The target is an EfeO-type cupredoxin-like domain-containing protein from Actinomycetota.

Target sequence: MKIRKCTGIVMAALLLISCGGSAEKKAVAPPMDGVVRVTTYDSQKFDAEMYEAEEGLVKIEYLLDGFQSHTLVIEGMEDDFKLEVGDEKTALGEIELKAGRYILYCDIAGHRTSGMEAKLLVS

Starting antibody Fv, numbered sequentially along each chain: VH: QVQLKESGPGLVAPSQSLSITCTVSGFSLTSNAVNWIRQPPGKGLEWLGMIRVGGKTLYNSALKSRLSITKDNSKSQVFLKMNSLQTDDTARYYCARENQLEPGLYAIDYWGQGTLVTVSA VL: DIQMTQTTSSLSASLGDRVTISCRASHDIDKFLNWYQQKPDGTLKLLIYYAKKLVSGVPSRFSGSGSGTDYSLTISNLEQEDVATYFCQQDYGTSDTFGGGTKLEIK

Predicted starting complex, target first:
Amino acid sequence: MKIRKCTGIVMAALLLISCGGSAEKKAVAPPMDGVVRVTTYDSQKFDAEMYEAEEGLVKIEYLLDGFQSHTLVIEGMEDDFKLEVGDEKTALGEIELKAGRYILYCDIAGHRTSGMEAKLLVS
Amino acid sequence: QVQLKESGPGLVAPSQSLSITCTVSGFSLTSNAVNWIRQPPGKGLEWLGMIRVGGKTLYNSALKSRLSITKDNSKSQVFLKMNSLQTDDTARYYCARENQLEPGLYAIDYWGQGTLVTVSA
Amino acid sequence: DIQMTQTTSSLSASLGDRVTISCRASHDIDKFLNWYQQKPDGTLKLLIYYAKKLVSGVPSRFSGSGSGTDYSLTISNLEQEDVATYFCQQDYGTSDTFGGGTKLEIK
Repeated sequence: MKIRKCTGIVMAALLLISCGGSAEKKAVAPPMDGVVRVTTYDSQKFDAEMYEAEEGLVKIEYLLDGFQSHTLVIEGMEDDFKLEVGDEKTALGEIELKAGRYILYCDIAGHRTSGMEAKLLVS
Repeated sequence: QVQLKESGPGLVAPSQSLSITCTVSGFSLTSNAVNWIRQPPGKGLEWLGMIRVGGKTLYNSALKSRLSITKDNSKSQVFLKMNSLQTDDTARYYCARENQLEPGLYAIDYWGQGTLVTVSA
Repeated sequence: DIQMTQTTSSLSASLGDRVTISCRASHDIDKFLNWYQQKPDGTLKLLIYYAKKLVSGVPSRFSGSGSGTDYSLTISNLEQEDVATYFCQQDYGTSDTFGGGTKLEIK
């Protein structure tokens, strides 16, 4: 095994540099331009109360920081858009949205009432 | 056929609590949020708060410490509680349905007739 | 909370006039603004949503305009049934605050 050096630049988004060792954590790339990132946790919360997107094809990246399974749906559009995380820590989806206020939530029983609800403002 | 009907105490003494029940018909509380709004005599409308479909509550920040909104979906009822009433809480209290008129566009489309609550010694 | 201001509290006009009622938000509300009519008997109804969209069944003499912080409701060809108080209401933030209302009378 070659000696690993951790001389890389630390990314501002708290991404972890991959260093040699027994417990590697995958680096989380910064969100791509024009993609709405929603991060969720074992505490049954999203990382924000409101997200913003431009009208048109809205791209959503759903990211789990934890182990508990969660979904992401849009109120009134549950048949048209659903993302899942759990074993897979990321999911990506797209949906065409006109300007408006949309409600994102986790549809697992009890999770919405525990606090897994946020607004997506599309303008 | 959408209807909302408020039922409240009419007269309340200062420092007491107010409880008002909104009974809805023609729609489900699992489909629409409900707002509470009051109007003091001769004055404008003041938004008090709302309860969303999933049970999340939002409150007027100036009144938040005195307000509680709950609901019972199976009974088609929404409840408003307001603590520590004063005479300037005298108003007609309305419940009103929020509806999604287009994807992402919400407005209040049906109002109850309101119930007058008078706070006096 | 976002504050909504209707600086004109009452307005007198003649039948057939064109009147404009103004509403200003304390923050950019990005056209998330609704207009309501309260008739003298106290009944309330929605006229306009999303700043400019006319509710089905509302007469076409009603129109809305504006963006950002500045909005208006226009009534062209004023009729006796338009005697009412008009309220703007924002639904951009985490609250649904109303303007103070503008009472319209026929002189």

All structures and effects on binding described here come from computation, and none has been measured.

The first design combines heavy-chain V53N+G54Q+K56H+E98W. V53 and G54 lightly contact target R112, while K56 and E98 form salt bridges with target E49 and R101, respectively. This variant is predicted to be a much weaker binder than the starting template, which is retained. No reliable pose emerges. Losing both salt bridges is a plausible cause, but the mutations cannot be judged separately.

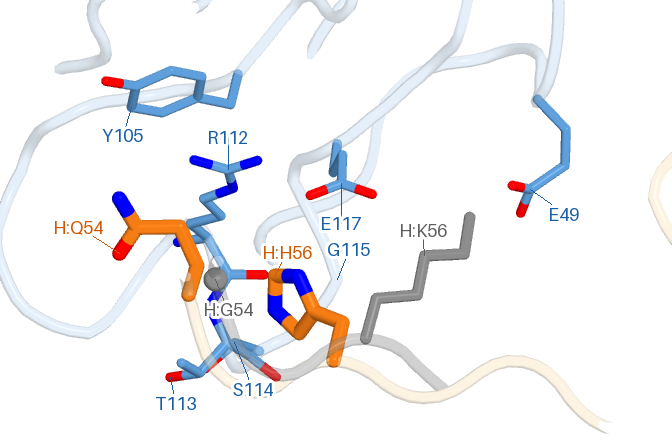
Heavy-chain G54Q+K56H laid onto the template's pose near target E49, R112 and E117, with old side chains gray, new ones orange and target residues blue. These views use one predicted model apiece and draw its polar contacts as dashes; the description keeps to bonds found in a majority of the models.

Heavy-chain L58F changes a CDR-H2 residue that has no persistent contact with the target. The variant's predicted grip is tighter than before, and it becomes the template. F58 makes no persistent contact either, so the contacts do not explain the gain.

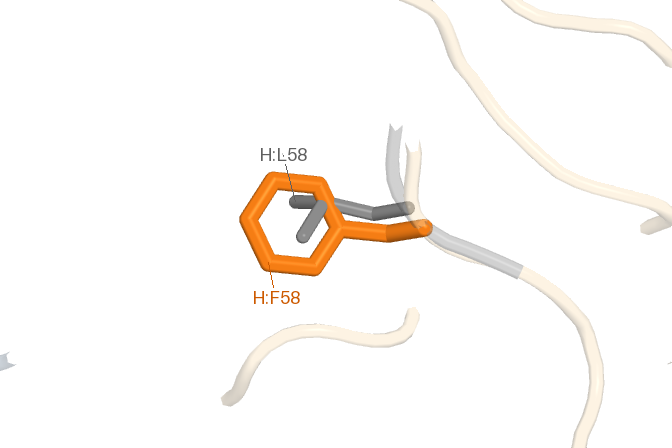
Heavy-chain L58F, with no target residue close enough to be drawn.

The next design pairs heavy-chain L105G with light-chain D30R. L105, in CDR-H3, grazes target A99 and G100, and D30, in CDR-L1, is in marginal contact with target S123. After these mutations, the binder is predicted to bind more tightly, and both are carried forward. R30 forms a salt bridge with target E52 and rests against S123 with a hydrogen bond, while G105 only brushes target R101. Light-chain Y92 also gains a hydrogen bond to E52. A long, positive side chain probably suits this acidic neighbor better than aspartate does, although the glycine may share the credit.

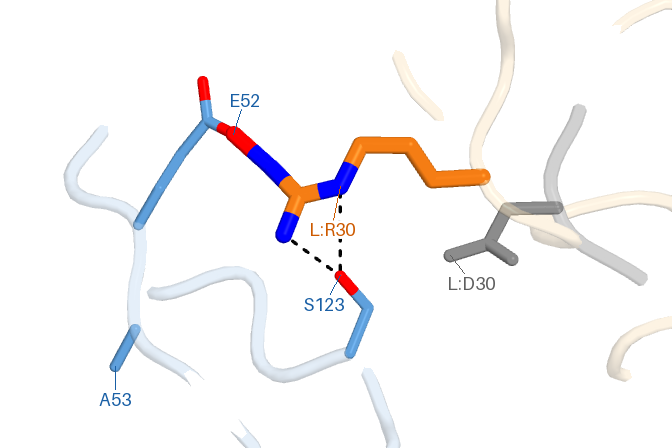
Light-chain D30R with target E52, A53 and S123.

Heavy-chain G54W places a large ring in CDR-H2, where glycine lies at the fringe of target R112, T113 and E117. The variant is predicted to be a far weaker binder than the template and is dropped. W54 lies against R112, but heavy-chain R52 loses its packing with target I103, and light-chain Y92 loses a backbone hydrogen bond to target K119. The bulk may shift the binder, or the loop may need a backbone shape that favors glycine.

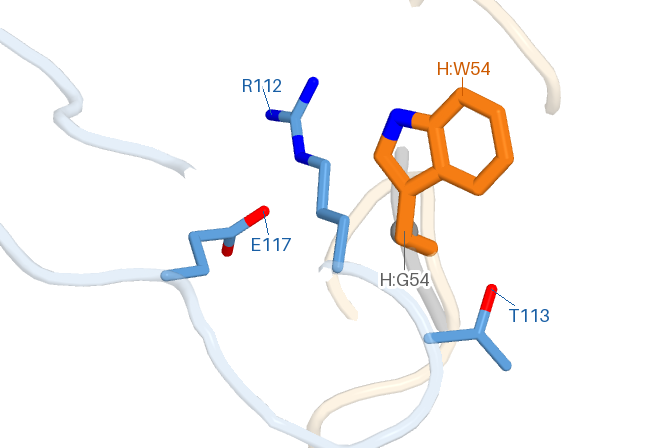
Heavy-chain G54W with target R112, T113 and E117.

Heavy-chain V53R+K56N alters the same loop. In the template, V53 rests against target R112, and K56 forms a salt bridge with target E49 and a hydrogen bond to the target E117 backbone. The modelled grip is looser than before, so the template stands. R53 gains a salt bridge with target E75 but sits near the positive R112, and N56 retains only faint contacts. Charge repulsion and the lost lysine interactions could each contribute.

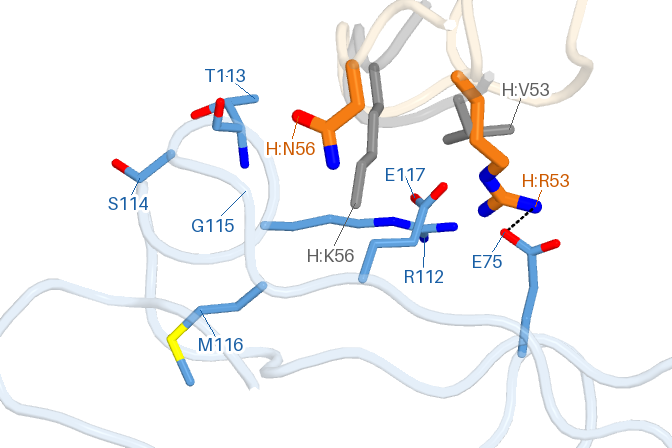
Heavy-chain V53R+K56N with target residues including E75, R112 and E117.

Heavy-chain R52F+K56N+Q100Y is combined with light-chain K53R. R52 lies against target I103 and forms a salt bridge with E117, but is close to the positive target residues R101 and K119. K56 bonds to target E49 and the E117 backbone, Q100 grazes target E75 and G76, and K53 grazes target A99. With these mutations, the binder is expected to bind more tightly, and all four enter the template.

F52 sits against target I103, E117 and K119 without bringing a positive charge. N56 hydrogen-bonds to the backbone of target G115 and E117, heavy-chain G54 and G55 gain backbone hydrogen bonds to E117, and heavy-chain F58 now reaches target E49. Light-chain R53 bonds to the target A99 backbone despite the nearby positive K98, while heavy-chain Y100 remains peripheral. Removing the repulsion at position 52 may let CDR-H2 settle closer, which could explain why N56 makes bonds here that it lacked beside R52. No single mutation can be credited.

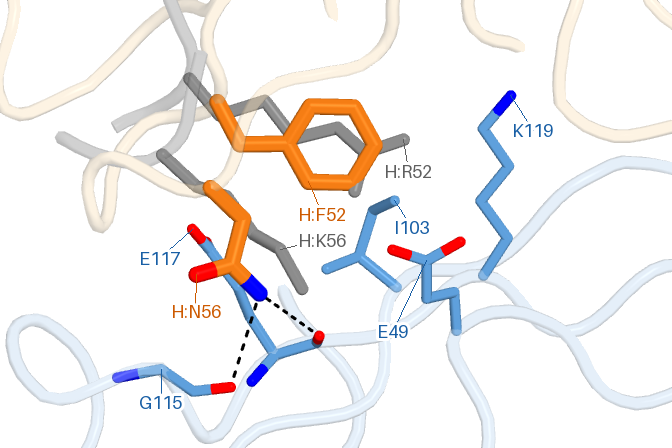
Heavy-chain R52F+K56N with target E49, I103, G115, E117 and K119.

Heavy-chain N32S+P103G changes a CDR-H1 residue with no lasting target contact and a CDR-H3 proline that skims target M77, K98 and Y102. The variant is predicted to be a much weaker binder than the template and is not kept. S32 makes no lasting contact, and G103 only brushes K98. Heavy-chain E102 loses its salt bridge with K98, and heavy-chain G104 loses its backbone hydrogen bond to target R101, although heavy-chain Y106 gains one there. This pattern suggests that CDR-H3 rearranges.

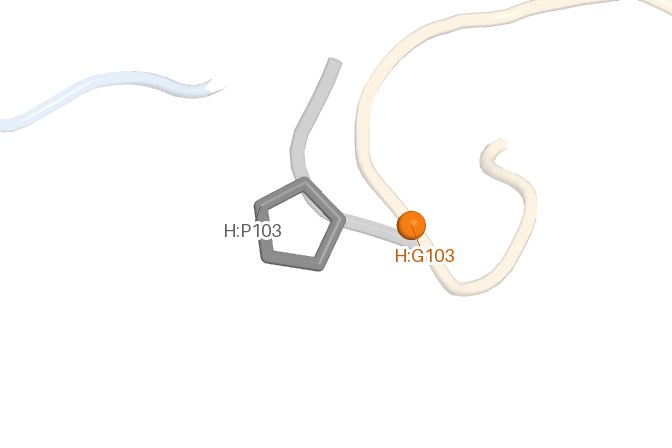
Heavy-chain P103G, with the old binder laid onto the new pose and no target residue close enough to be drawn.

The next design is heavy-chain N56G+F58W+E98D+Y100H. N56 bonds to the backbone of target G115 and E117, F58 rests against target E49, E98 pairs with target R101, and Y100 grazes target E75 to M77. The predicted grip is far looser than before, and the template is unchanged. W58 adds a hydrogen bond to E49 and packing with target K119, D98 preserves the salt bridge, and H100 stays peripheral. However, G56 keeps only slight contact with E117, and heavy-chain G55 loses its bond to that residue. Disruption of the CDR-H2 hydrogen bonds is a likely contributor, though it is not tested alone.

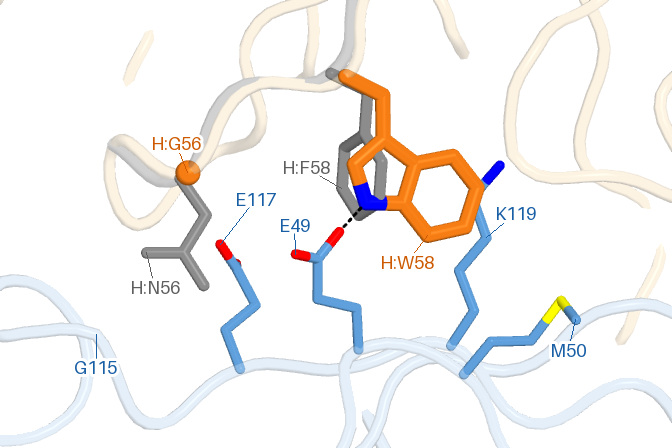
Heavy-chain N56G+F58W with target E49, M50, G115, E117 and K119.

Heavy-chain F52M+G54A+N56E+G104E replaces four contacting residues. F52 lies against target I103, E117 and K119, G54 and N56 hydrogen-bond to E117, and G104 pairs backbone to backbone with target R101. After these mutations, the binder is predicted to bind much more loosely, and none is kept. The complex cannot be modelled with confidence. E56 would bring a negative charge near E117, and side chains at the glycine positions could obstruct close backbone approach, but both explanations are tentative.

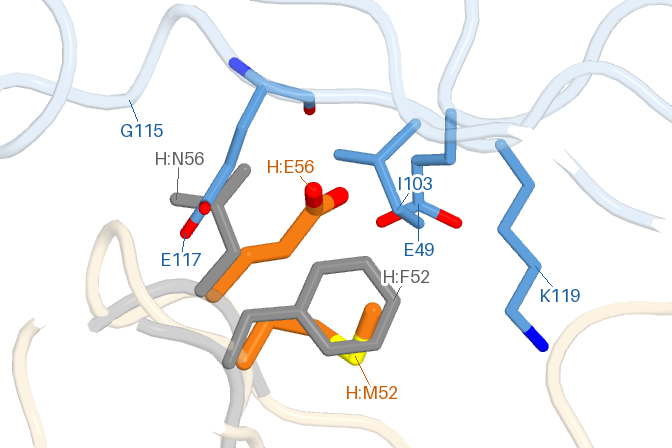
Heavy-chain F52M+N56E laid onto the template's pose near target E49, I103, G115, E117 and K119.

Heavy-chain P103G alone removes the proline that lightly contacts target M77, K98 and Y102. This variant is predicted to be a far weaker binder than the template, so proline stays. G103 makes only slight contacts, and heavy-chain E102 again loses its packing and salt bridge with K98. P103G is therefore sufficient for a large predicted loss without N32S. The rigid proline probably shapes CDR-H3 so that its neighbors reach the target.

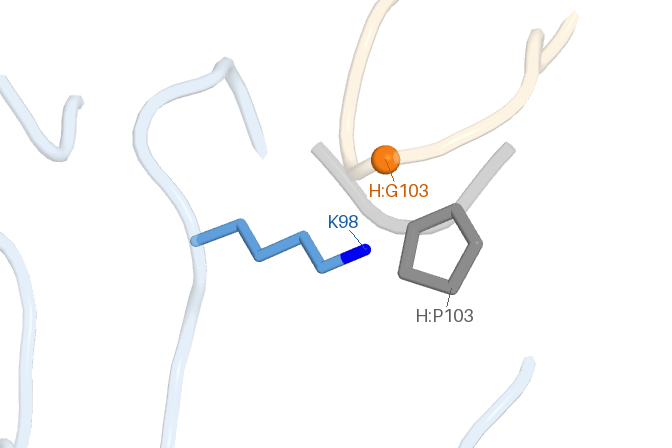
Heavy-chain P103G near target K98, with the old binder laid onto the new pose.

Heavy-chain G55D+F58Y is combined with light-chain F32S+Y50H. G55 makes a backbone hydrogen bond to target E117, and F58 contacts target E49. F32 covers target G100, R101 and L121, and Y50 covers target A99 and G100. The expected grip is much looser than before, and the template is retained. No dependable pose is obtained. Aspartate may be repelled by E117, and the smaller light-chain residues may cover their patch poorly, but these effects are not separated.

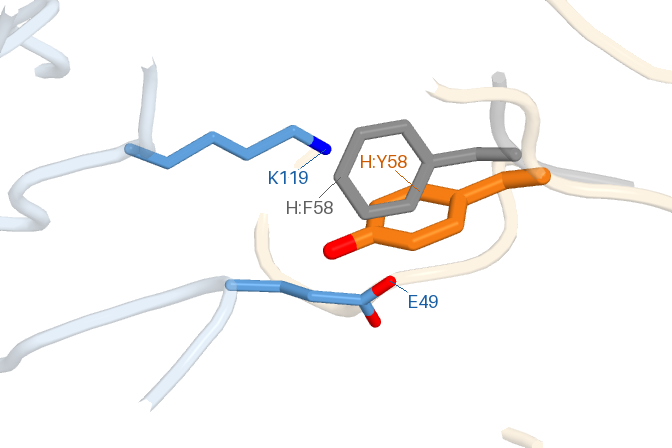
Heavy-chain F58Y laid onto the template's pose near target E49 and K119.

Heavy-chain V53R+D109E changes the valine resting against target R112 and a CDR-H3 aspartate with no regular target contact. After this pair, the binder is expected to bind more loosely, and neither mutation is adopted. R53 forms a salt bridge with target E75 while lying against the like-charged R112, and E109 stays out of regular contact. Light-chain Y50 loses its packing with target G100. The position 53 change is the more likely cause, since it directly alters the interface.

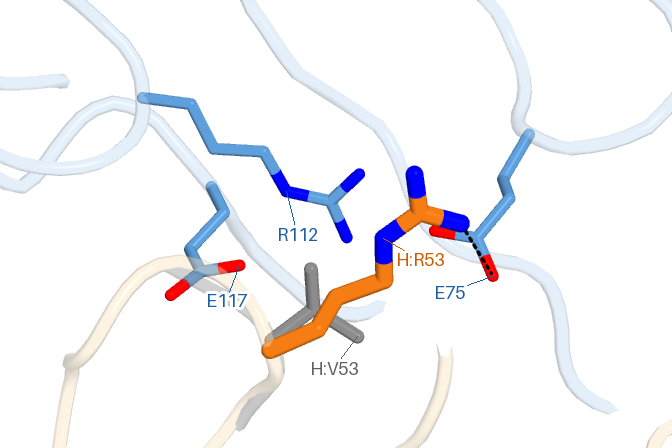
Heavy-chain V53R with target E75, R112 and E117.

Heavy-chain V53R by itself replaces the same valine beside target R112. The variant is predicted to be a weaker binder than the template, and valine is retained. R53 again pairs with target E75 next to R112, while packing is lost between heavy-chain E102 and target K98 and between light-chain Y50 and target G100. Repulsion or added bulk apparently outweighs the new salt bridge, consistent with both earlier designs containing V53R.

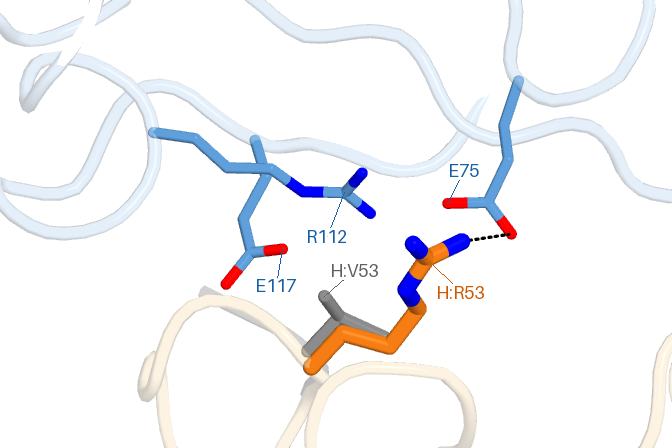
Heavy-chain V53R as a single mutation, with target E75, R112 and E117.

Light-chain V55A shortens a CDR-L2 residue that makes no sustained target contact. The predicted grip is about as tight as before, and the template stays. A55 also makes no sustained contact, which probably explains the tolerance. The salt bridge between light-chain R30 and target E52 disappears without evident cost, suggesting that it is not essential.

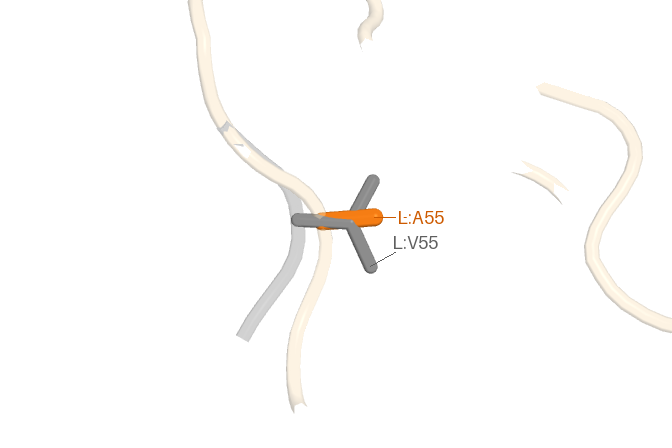
Light-chain V55A, with no target residue close enough to be drawn.

Heavy-chain E98S replaces the CDR-H3 glutamate that forms a salt bridge with target R101. After E98S, the binder is predicted to bind more loosely, so glutamate is kept. S98 has no stable target contact. Heavy-chain Y100 gains contacts with target E75 and I103, but heavy-chain Y106 loses those with target E75 and Y102. Serine is short and neutral, and the result suggests that an acidic partner for R101 helps organize this region.

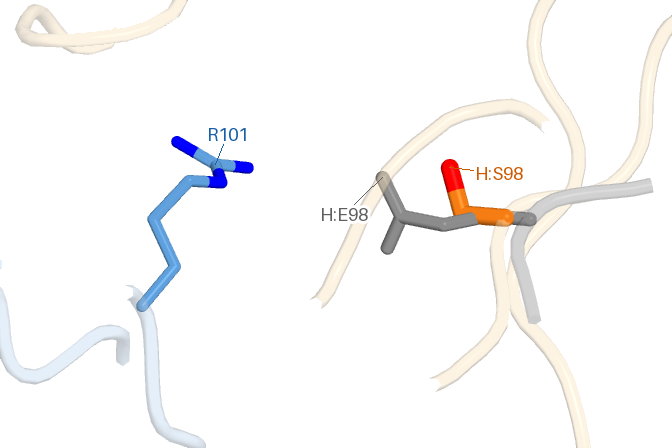
Heavy-chain E98S with target R101.

Heavy-chain G104P+G105S is combined with light-chain Y50W+G93P. G104 and G93 make backbone hydrogen bonds to target R101 and K119, respectively, G105 brushes R101, and Y50 covers target A99 and G100. This variant is predicted to be a much weaker binder than the template and is discarded. Its pose cannot be established reliably. Proline lacks a backbone NH and restricts loop shape, so it could disrupt either hydrogen bond, although the two larger side chains may also interfere.

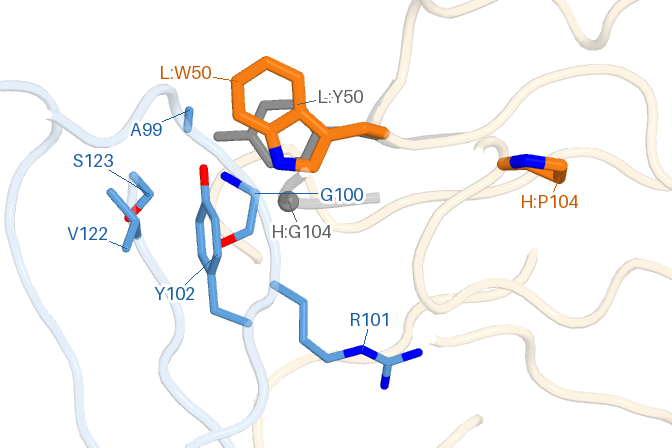
Heavy-chain G104P and light-chain Y50W laid onto the template's pose near target A99 to Y102, V122 and S123.

The best design overall carries heavy-chain R52F+K56N+L58F+Q100Y+L105G and light-chain D30R+K53R. It has a confidently modelled interface and is predicted to bind far more strongly than the starting antibody.

Final sequence: VH: QVQLKESGPGLVAPSQSLSITCTVSGFSLTSNAVNWIRQPPGKGLEWLGMIFVGGNTFYNSALKSRLSITKDNSKSQVFLKMNSLQTDDTARYYCARENYLEPGGYAIDYWGQGTLVTVSA VL: DIQMTQTTSSLSASLGDRVTISCRASHDIRKFLNWYQQKPDGTLKLLIYYAKRLVSGVPSRFSGSGSGTDYSLTISNLEQEDVATYFCQQDYGTSDTFGGGTKLEIK

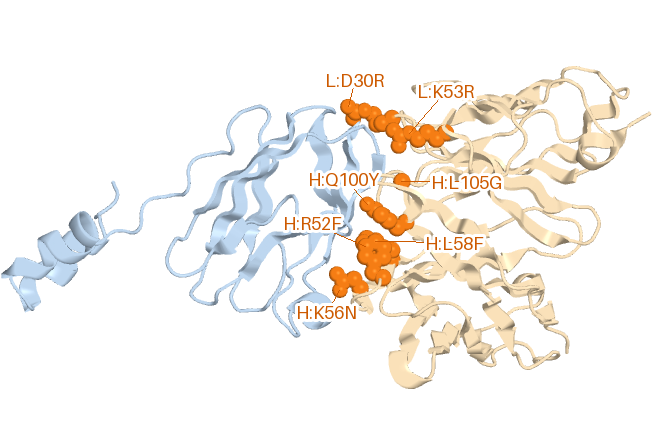
The final complex, with the target pale blue, the binder pale orange and side chains that differ from the start shown as orange spheres.

The predictions favor a binder that fits closely against two target segments, K98 to I103 and G115 to L121. At the first, they favor acidic partners for target R101 and K98, supplied by heavy-chain E98 and E102, with light-chain D91 also pairing with R101. Heavy-chain P103 appears to set the loop's shape, and G104 provides a backbone hydrogen bond. Aromatic rings at heavy-chain 106 and light-chain 32 and 50 cover this segment in the best model.

At the second segment, the favored arrangement has a neutral aromatic residue at heavy-chain 52, glycines at 54 and 55, and asparagine at 56 bonding to the target backbone. Heavy-chain F58 and light-chain G93, R30 and Y92 extend the interface to target E49, K119 and E52. Much of this arrangement is supported only by combined mutations. Single mutations give the clearest guidance on what the predictions disfavor, all in the heavy chain: a bulky ring at 54, arginine at 53 beside target R112, loss of the acid at 98, and glycine in place of the proline at 103.